Mutating a helical minibinder against a TfoX N-terminal domain

The binder covers a patch of strands and loops on a TfoX N-terminal domain-containing protein from Xanthomonadales. Leucine, isoleucine and tryptophan sit on the strands, the loops add a phenylalanine and two methionines, and several lysines and arginines lie among them.

Target: MPRDRAIDLFRTVATHHGVKWTYDDSPKFGSNALRANGKIYAALTRSHRLLLKLPPARVKELLDGKRAEPMESGGRVMNGWITLTPDHADAWTALSDEARAFATTQTKRKRKSP

Starting binder, 79 residues: NEEEEEEEAKKLNREKDALFLAIAEFRVDIKESKAPRRKKRFFLRMLNRLERMADKVKSLKEARIVKRAFKLAKRIFNQ

Backbone model:
């Protein structure tokens, strides 16, 4: 049940972003990811959580508010990444919008630099 | 033991996801680099292999081996 809900929620996010997405239960993580300019900004993890890349200050706000959990590797927090369970379904689309904007804004900032 | 195995599996899944994210970010770096097309193609094919290896690992020890191989590939490409 929680697995199926996470899949439906992520499909809703993908559809909202104009992506026809089909859940891939194979071992490939990349089939369950959304990209802007080749960069992953949102994904459904193997543990059926929403994974998002956000500005560091926004990550801090969300972690402090206990709405999200950090993404960790080797006992270290991966800066800029958070995870959300389906318990916070109301936030999935809005935060995914923020993540897509962040990925796009980083590209525009590169063009502004001399 | 079953509880320990379940915790190990959850940790392994997290490490596999983290490894894939790192590979995906480096794939973009390769594509955006000024490296010669043949060098880019070689390393992109190597990353595809590393992704397949990462998806097949069954333990944290195996995950660390793939992670080390990935880090070595990054070092060589950036030389």
């Amino acid at each position: 049940m929680p697995r199926d809900r996470a899949i439906d929620l992520f499909r809703t996010v993908a559809t909202h972003h104009g992506v026809k997405w089909t859940y891939d239960d194979s071992p490939k993580f990349g089939s369950n990811a959304l990209r802007a300019n080749g960069k992953i900004y949102a994904a459904l993890t193997r543990s059926h959580r929403l994974l998002l890349k956000l500005p560091p200050a926004r990550v801090k706000e969300l972690l402090d508010g206990k709405r999200a959990e950090p993404m960790e590797s080797g006992g270290r927090v991966m800066n800029g990444w958070i995870t959300l369970t389906p318990d916070h379904a109301d936030a999935w689309t809005a935060l995914s919008d923020e993540a897509r904007a962040f990925a796009t804004t980083q590209t525009k900032r590169k063009r502004k630099s001399p | 033991n079953e509880e320990e195995e379940e915790e190990e599996a959850k940790k392994l899944n997290r490490e596999k996801d983290a490894l894939f994210l790192a590979i995906a970010e480096f794939r973009v770096d390769i594509k955006e680099s000024k490296a010669p097309r043949r060098k880019k193609r070689f390393f992109l094919r190597m990353l595809n292999r590393l992704e397949r290896m990462a998806d097949k690992v069954k333990s944290l020890k195996e995950a660390r081996i793939v992670k080390r191989a990935f880090k070595l590939a990054k070092r060589i490409f950036n030389q």

All structures and outcomes here are computed predictions, so real binding may differ. Mutations are always in the binder, and each trial is compared with the parent, the best design up to that point.

1. It would seem that D17S+A18H+E32D leaves predicted affinity far lower. In the parent's first helix, Asp17 forms a salt bridge and a backbone hydrogen bond with target Arg46, Ala18 rests on target Met78, and Glu32 has no consistent partner. The variant cannot be placed reliably, so there are no new contacts to inspect. Losing the aspartate is a plausible cause, though the bulkier histidine could contribute.

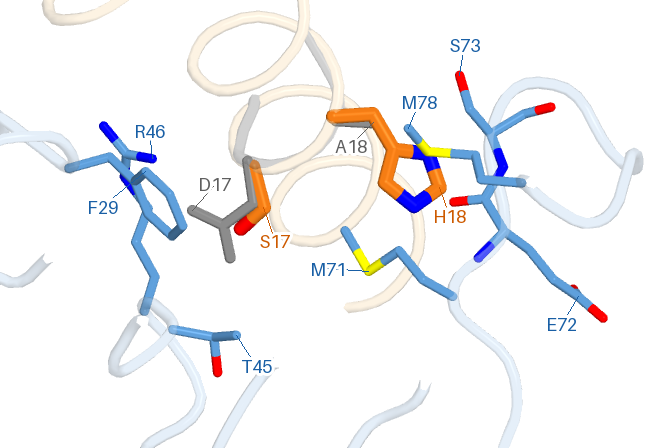
A18H and D17S laid onto the parent's pose near target Thr45, Arg46 and Met78, with old side chains gray, new ones orange and target residues blue. Here and below, any dashes link polar atoms that lie close in one sampled model; the text follows the consensus of the predictions, so the two can differ.

2. The binder with R14L+A22L+K67R is a stronger predicted hit than the parent. On helix 1, Leu14 keeps the arginine's contact with target Met71 but drops Glu72, while Leu22 reaches target Met78, which alanine did not. On helix 3, Arg67 trades a hydrogen bond to target Ser73 for packing against Gly74. Better hydrophobic cover of the methionines may explain the gain. All three mutations are carried forward.

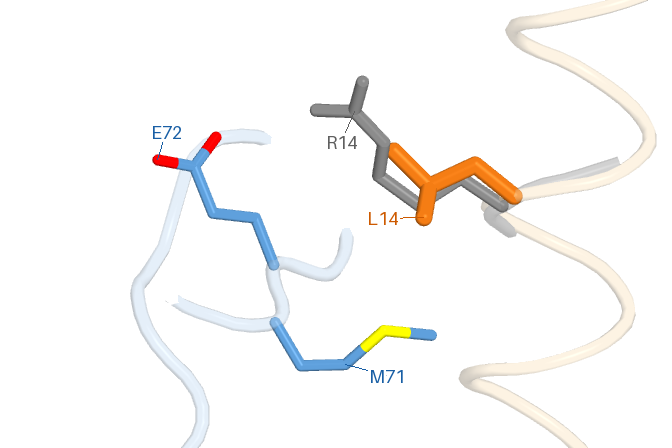
R14L beside target Met71 and Glu72.

3. Following L21I+E25K, predicted affinity decreases relative to the parent. Binder Leu21 sits among target Phe29, Leu51, Met71, Met78 and Trp81; isoleucine picks up Ile40 but leaves Phe29 and Met71. Binder Lys25 loses the glutamate's salt bridge to target Lys53 and its hydrogen bond and packing with Trp81. Either the altered branching or the reversed charge could be responsible.

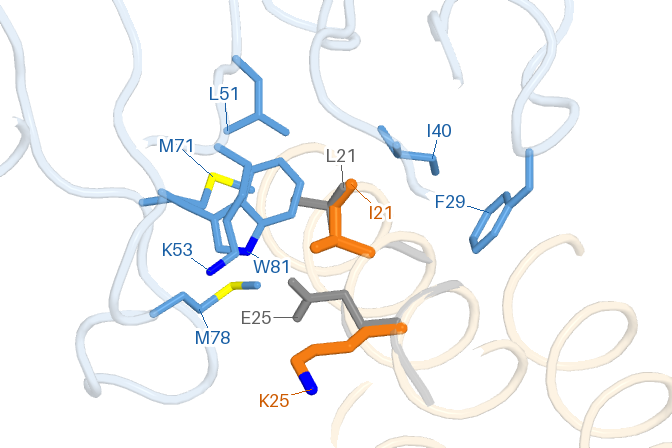
L21I and E25K with target Phe29, Ile40, Lys53, Met71 and Trp81.

4. With D17E+F20M+E25R, the modelled complex seems much more loosely bound. Binder Glu17, one carbon longer, keeps the backbone hydrogen bond to target Arg46 but loses the salt bridge. Binder Met20 retains target Phe29 and lets go of Arg46. At position 25, arginine brings positive charge close to target Lys39 and Lys53, probably turning an attraction into a repulsion.

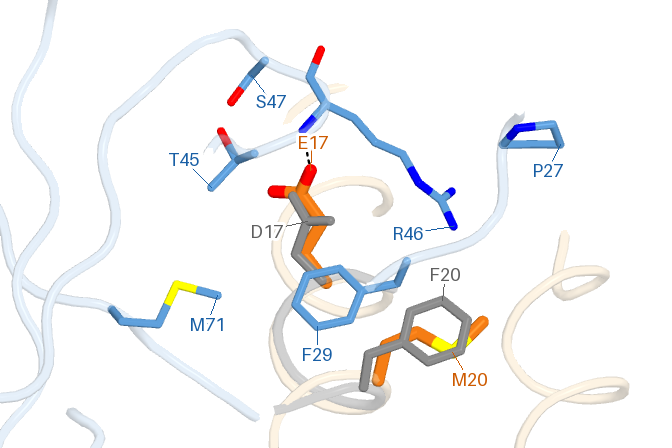
D17E and F20M near target Phe29, Thr45 and Arg46.

5. The prediction for N13M+E15H+L22V+E25R is severely impaired binding. Binder residue 13 moves from target Arg46 to Ser47, and the binder's Val22 still reaches target Met78. The polar losses look more telling: histidine at 15 gives up hydrogen bonds to target Ser73 and Gly74, and arginine at 25 lies against target Trp81 without the former hydrogen bond or the Lys53 salt bridge.

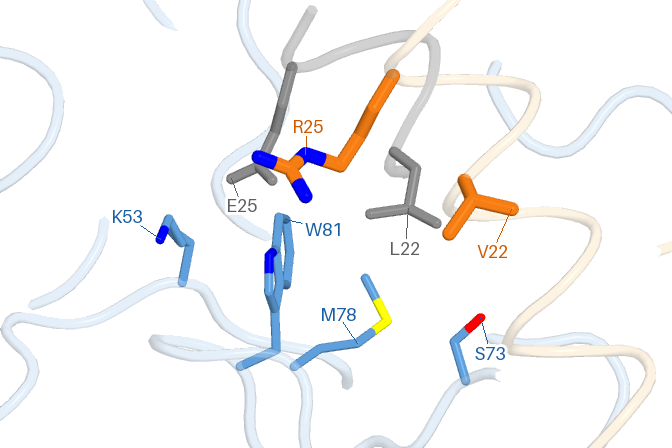
E25R and L22V with target Lys53, Met78 and Trp81.

6. After N13A+V28D, predicted affinity is higher. Binder Val28 leaned on target Lys39, whereas aspartate forms a salt bridge with target Arg35. Binder Ala13 gives up the asparagine's contact with target Arg46 and only grazes Ser47, while the binder's Asp17 gains a hydrogen bond to target Thr45. An acid facing this basic patch is the likeliest benefit, although neither mutation is tested alone. Both join the parent.

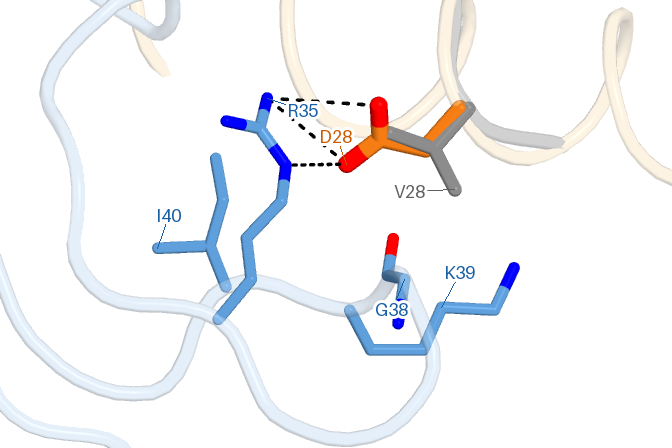
V28D near target Arg35 and Lys39, with the old binder laid onto the new pose.

7. It would seem that A13Q+A18Y+L21M+E51L leaves computed affinity lower. Binder Gln13 stays peripheral, and Tyr18 spreads over the target loop from Met71 to Met78, where alanine touched only Ser73. However, methionine at 21 loses target Phe29 and Met71, and leucine at 51, on helix 2, loses target Pro27 and Lys28. Those losses may outweigh anything the tyrosine adds.

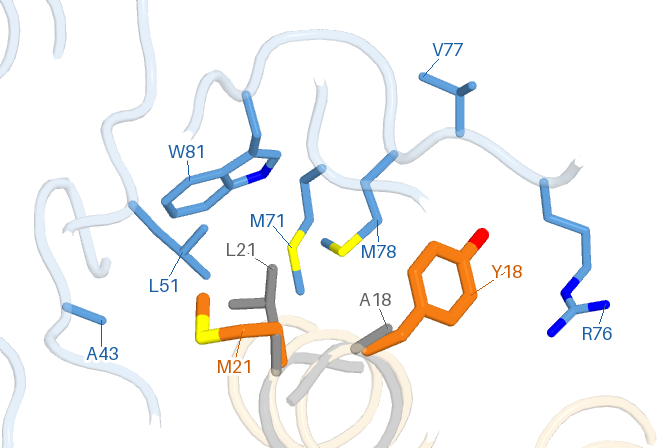
L21M and A18Y among target Leu51, Met71, Arg76, Met78 and Trp81.

8. The binder with A24V+E32Q is a weaker predicted hit than the parent. Binder Val24 presses on target Phe29 and Ile40, which alanine only brushed. Binder Gln32 exchanges a salt bridge with target Lys39 for a hydrogen bond to the Asn37 backbone. The cost could come from the missing charge, from crowding at position 24, or from both.

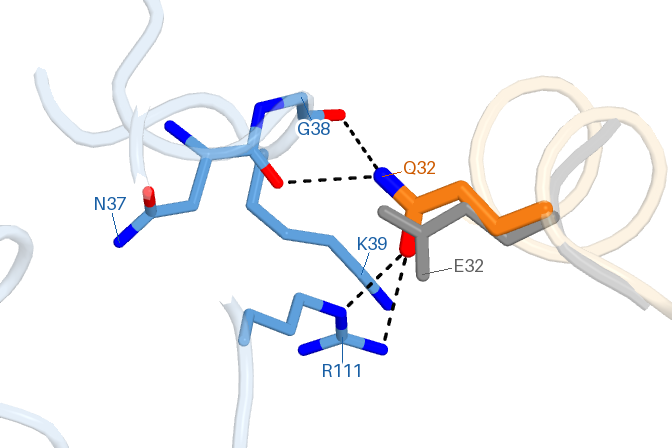
E32Q beside target Asn37, Gly38 and Lys39.

9. Following F20Y+E25M+N48D+V57A, predicted affinity increases over the parent. On helix 2, Asp48 turns a glancing contact with target Lys28 into a salt bridge, the clearest candidate for the gain. Binder Tyr20 preserves the ring's packing against target Phe29 and Arg46, and binder Met25 offers target Trp81 a more hydrophobic neighbour. Loop position 57 stays off the interface. Target Arg46 also switches its salt bridge from binder Asp55 to Glu51. All four mutations are kept.

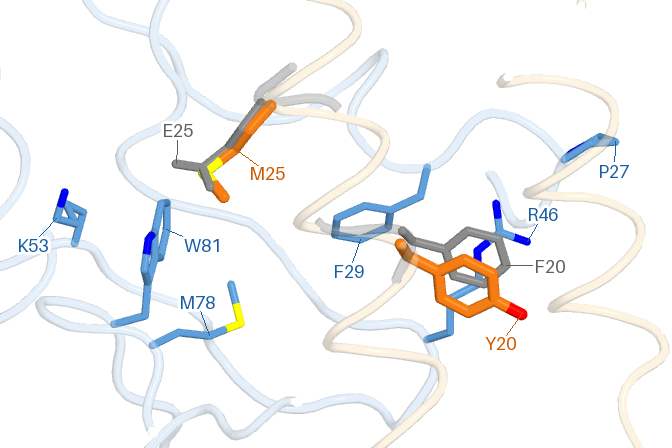
F20Y and E25M with target Phe29, Arg46, Lys53 and Trp81.

10. With L14I+A18V+M25K+D28E, the modelled complex seems far more loosely bound, and the binder shifts position. Valine at 18 touches more of the target's methionine-bearing loop, but isoleucine at 14 leaves target Arg49 and lysine at 25 leaves target Trp81. Glutamate at 28 rests on target Lys39 instead of pairing with Arg35. Binder Asp17 also loses hydrogen bonds to target Thr45 and Ser47, suggesting that the damage spreads beyond the mutated sites.

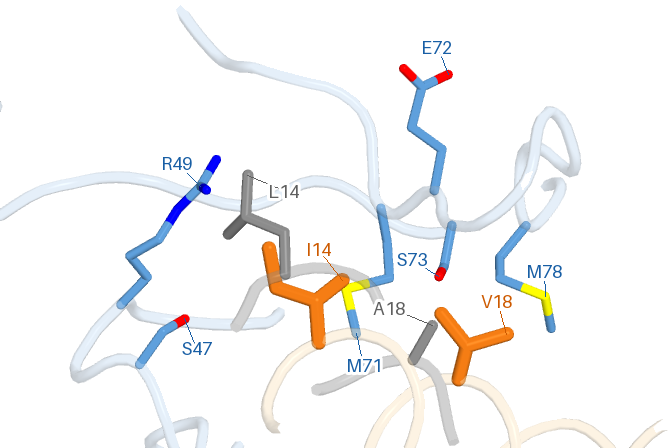
A18V and L14I near target Arg49, Met71, Glu72 and Ser73.

11. The prediction for E15P+E51R is impaired binding. Binder Pro15 loses the hydrogen bond to the backbone of target Gly74, and proline generally strains a helix. Binder Arg51 lies against target Lys28 and Phe29 but lacks the glutamate's hydrogen bond to the Phe29 backbone and its salt bridge with Arg46. A positive charge probably suits this basic neighbourhood poorly.

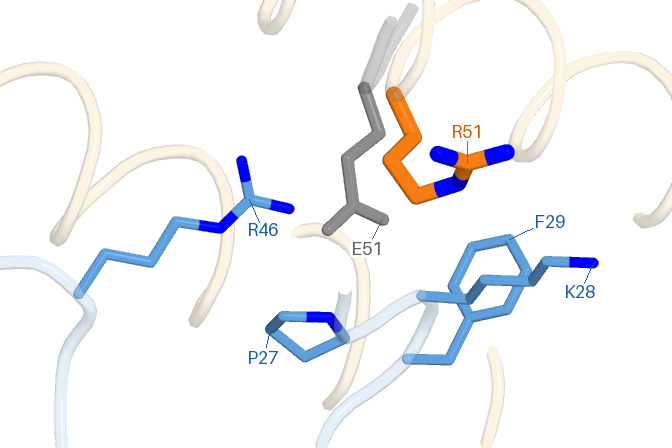
E51R with target Pro27, Lys28, Phe29 and Arg46.

12. After L14V+D17A+L21M+D28E, predicted affinity is much lower. No dependable binding arrangement emerges, so only the parent's contacts offer clues. Alanine cannot reproduce the hydrogen bonds from binder Asp17 to target Thr45, Arg46 and Ser47. The other mutations alter the side chains facing target Arg49, the hydrophobic pocket and Arg35, so the blame cannot be divided.

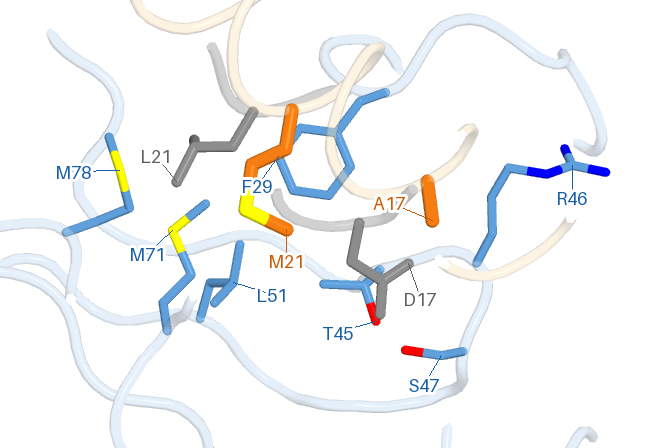
L21M and D17A with target Phe29, Thr45, Arg46, Ser47 and Leu51.

13. It would seem that L21Y+D28E leaves expected affinity far lower. Binder Glu28 keeps the salt bridge to target Arg35 this time, which points suspicion at position 21. Tyrosine there touches target Ile40 and Leu51 but loses Phe29, Met71, Met78 and Trp81, as though its ring cannot settle where leucine does. Binder Asp48 and Glu51 also lose their salt bridges.

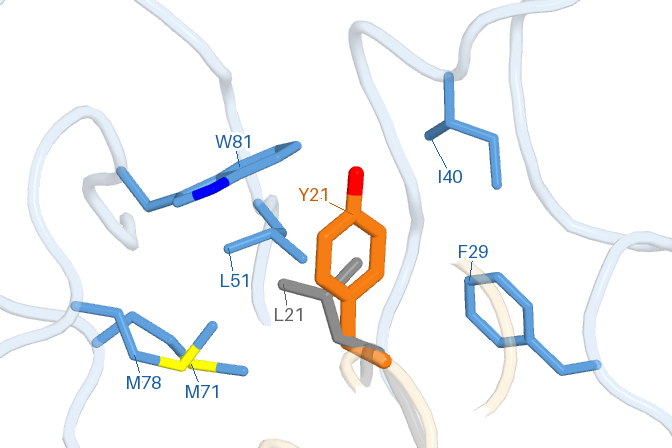
L21Y among target Phe29, Ile40, Leu51, Met71, Met78 and Trp81.

14. The binder with A24V+D29K+D48Y+E51I is a weaker predicted hit than the parent. Valine at 24 adds contact with target Gly30 and Ile40, and the new side chains at 48 and 51 both lie against target Phe29. In exchange, binder positions 29, 48 and 51 surrender salt bridges to target Lys39, Lys28 and Arg46, respectively. Extra packing apparently does not replace charge pairing here.

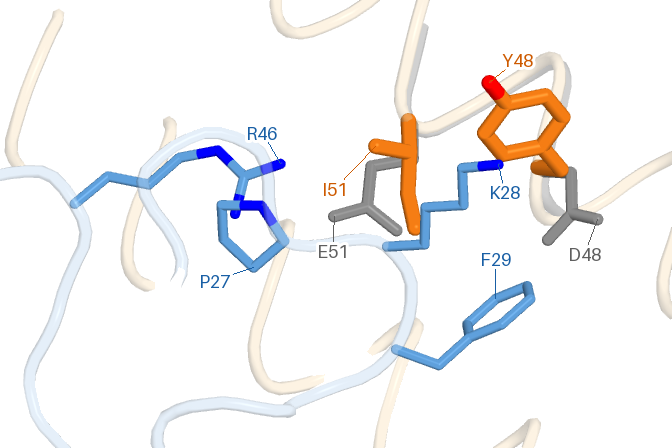
E51I and D48Y beside target Lys28, Phe29 and Arg46.

15. Following L14A+A24L+R67L, computed affinity decreases against the parent. Binder Ala14 no longer reaches target Arg49, and binder Leu67 only skims target Ser73 and Gly74, where arginine packed. Leucine at 24 extends from target Phe29 to Gly30 and Ile40. Its bulk may crowd the interface, or may simply fail to repay the other losses.

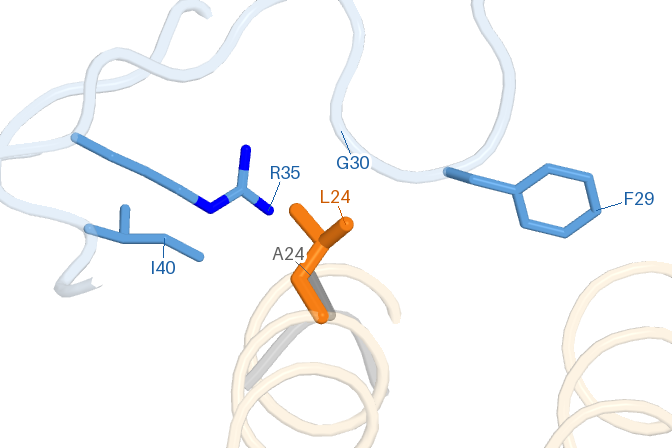
A24L near target Phe29, Gly30, Arg35 and Ile40.

16. With D17P+R27L+R67Q, the modelled complex seems much less tightly bound. Binder Pro17 touches target Leu51 but makes none of the aspartate's hydrogen bonds to Thr45, Arg46 and Ser47, and it may distort helix 1. The other changes look milder: leucine at 27 firms up a faint contact with target Phe29, and glutamine at 67 swaps loop packing for a hydrogen bond to the backbone of target Gly74.

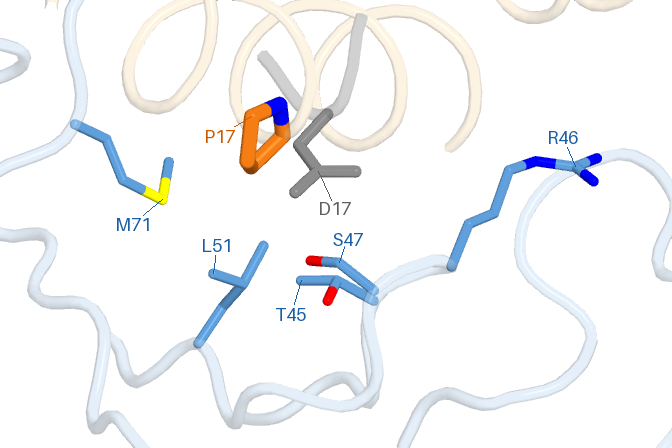
D17P with target Thr45, Arg46, Ser47 and Leu51.

17. The prediction for A18Y+R67Q is essentially unaltered binding, so the parent stays. Binder Tyr18 adds target Glu72 and Met78 to the alanine's contacts with Met71 and Ser73. Binder Gln67 hydrogen-bonds to target Ser73 in place of the arginine's packing. Unless the two effects cancel, both sites tolerate these changes, which suggests that the loss in trial 7 comes from the tyrosine's companions.

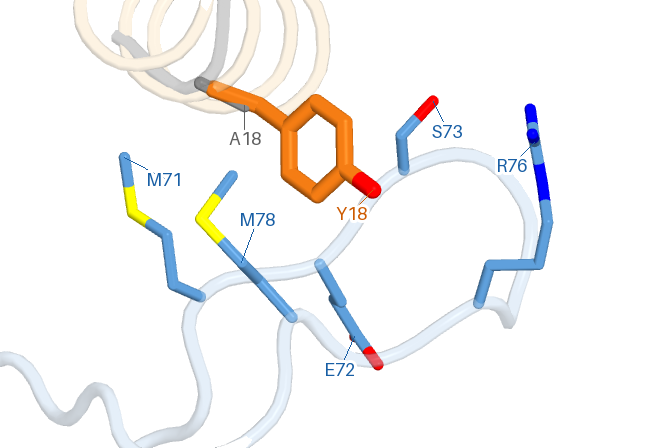
A18Y beside target Met71, Glu72, Ser73 and Met78.

18. After A13G+L14R+L21F+D48F, predicted affinity is far lower. Binder Gly13 loses a faint contact with target Ser47 and may loosen the helix. Arginine at 14 pairs with target Glu69 but sits close to the like-charged Arg49, and phenylalanine at 48 forfeits the salt bridge to target Lys28. Binder Phe21 stays in the pocket, exchanging target Met71 for Ile40, so its contacts alone do not explain so large a drop.

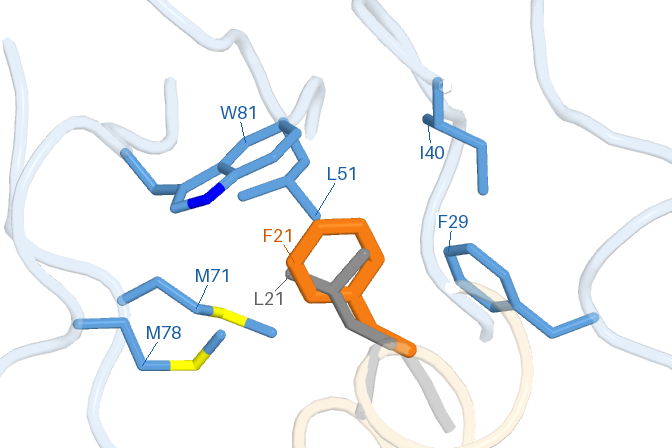
L21F among target Phe29, Ile40, Leu51, Met71, Met78 and Trp81.

The best design overall comes from trial 9 and is predicted to bind far better than the start. It combines R14L+A22L+K67R, N13A+V28D and F20Y+E25M+N48D+V57A.

Final binder: NEEEEEEEAKKLALEKDALYLLIAMFRDDIKESKAPRRKKRFFLRMLDRLERMADKAKSLKEARIVRRAFKLAKRIFNQ

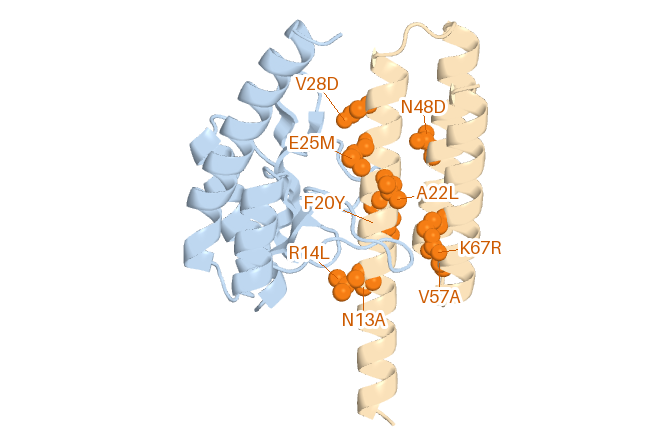
The whole final complex, with the target pale blue, the binder pale orange and side chains that differ from the start as orange spheres.

Every trial changes several residues, so the preferences at single positions are inferences. The predictions favor an interface built on binder helix 1, with Asp17 hydrogen-bonded to target Thr45, Arg46 and Ser47, and Leu21 seated in the hydrophobic pocket. Every variant that replaces either one fares worse. Around them, the favored binder has an aromatic ring at 20 and a small alanine at 24 against target Phe29, leucine at 22 against Met78, methionine at 25 against Trp81, and leucine at 14 along Arg49.

At the edges, the predictions favor acids facing the target's bases: binder Asp28 with target Arg35, binder Asp29 and Glu32 with target Lys39, binder Asp48 with target Lys28, and binder Glu51 with target Arg46. They argue against trading these acids for hydrophobic or positive residues, lengthening Asp17 or Asp28 to glutamate, putting lysine or arginine at 25, forcing a ring into 21, enlarging 24, and placing proline in the binding helix.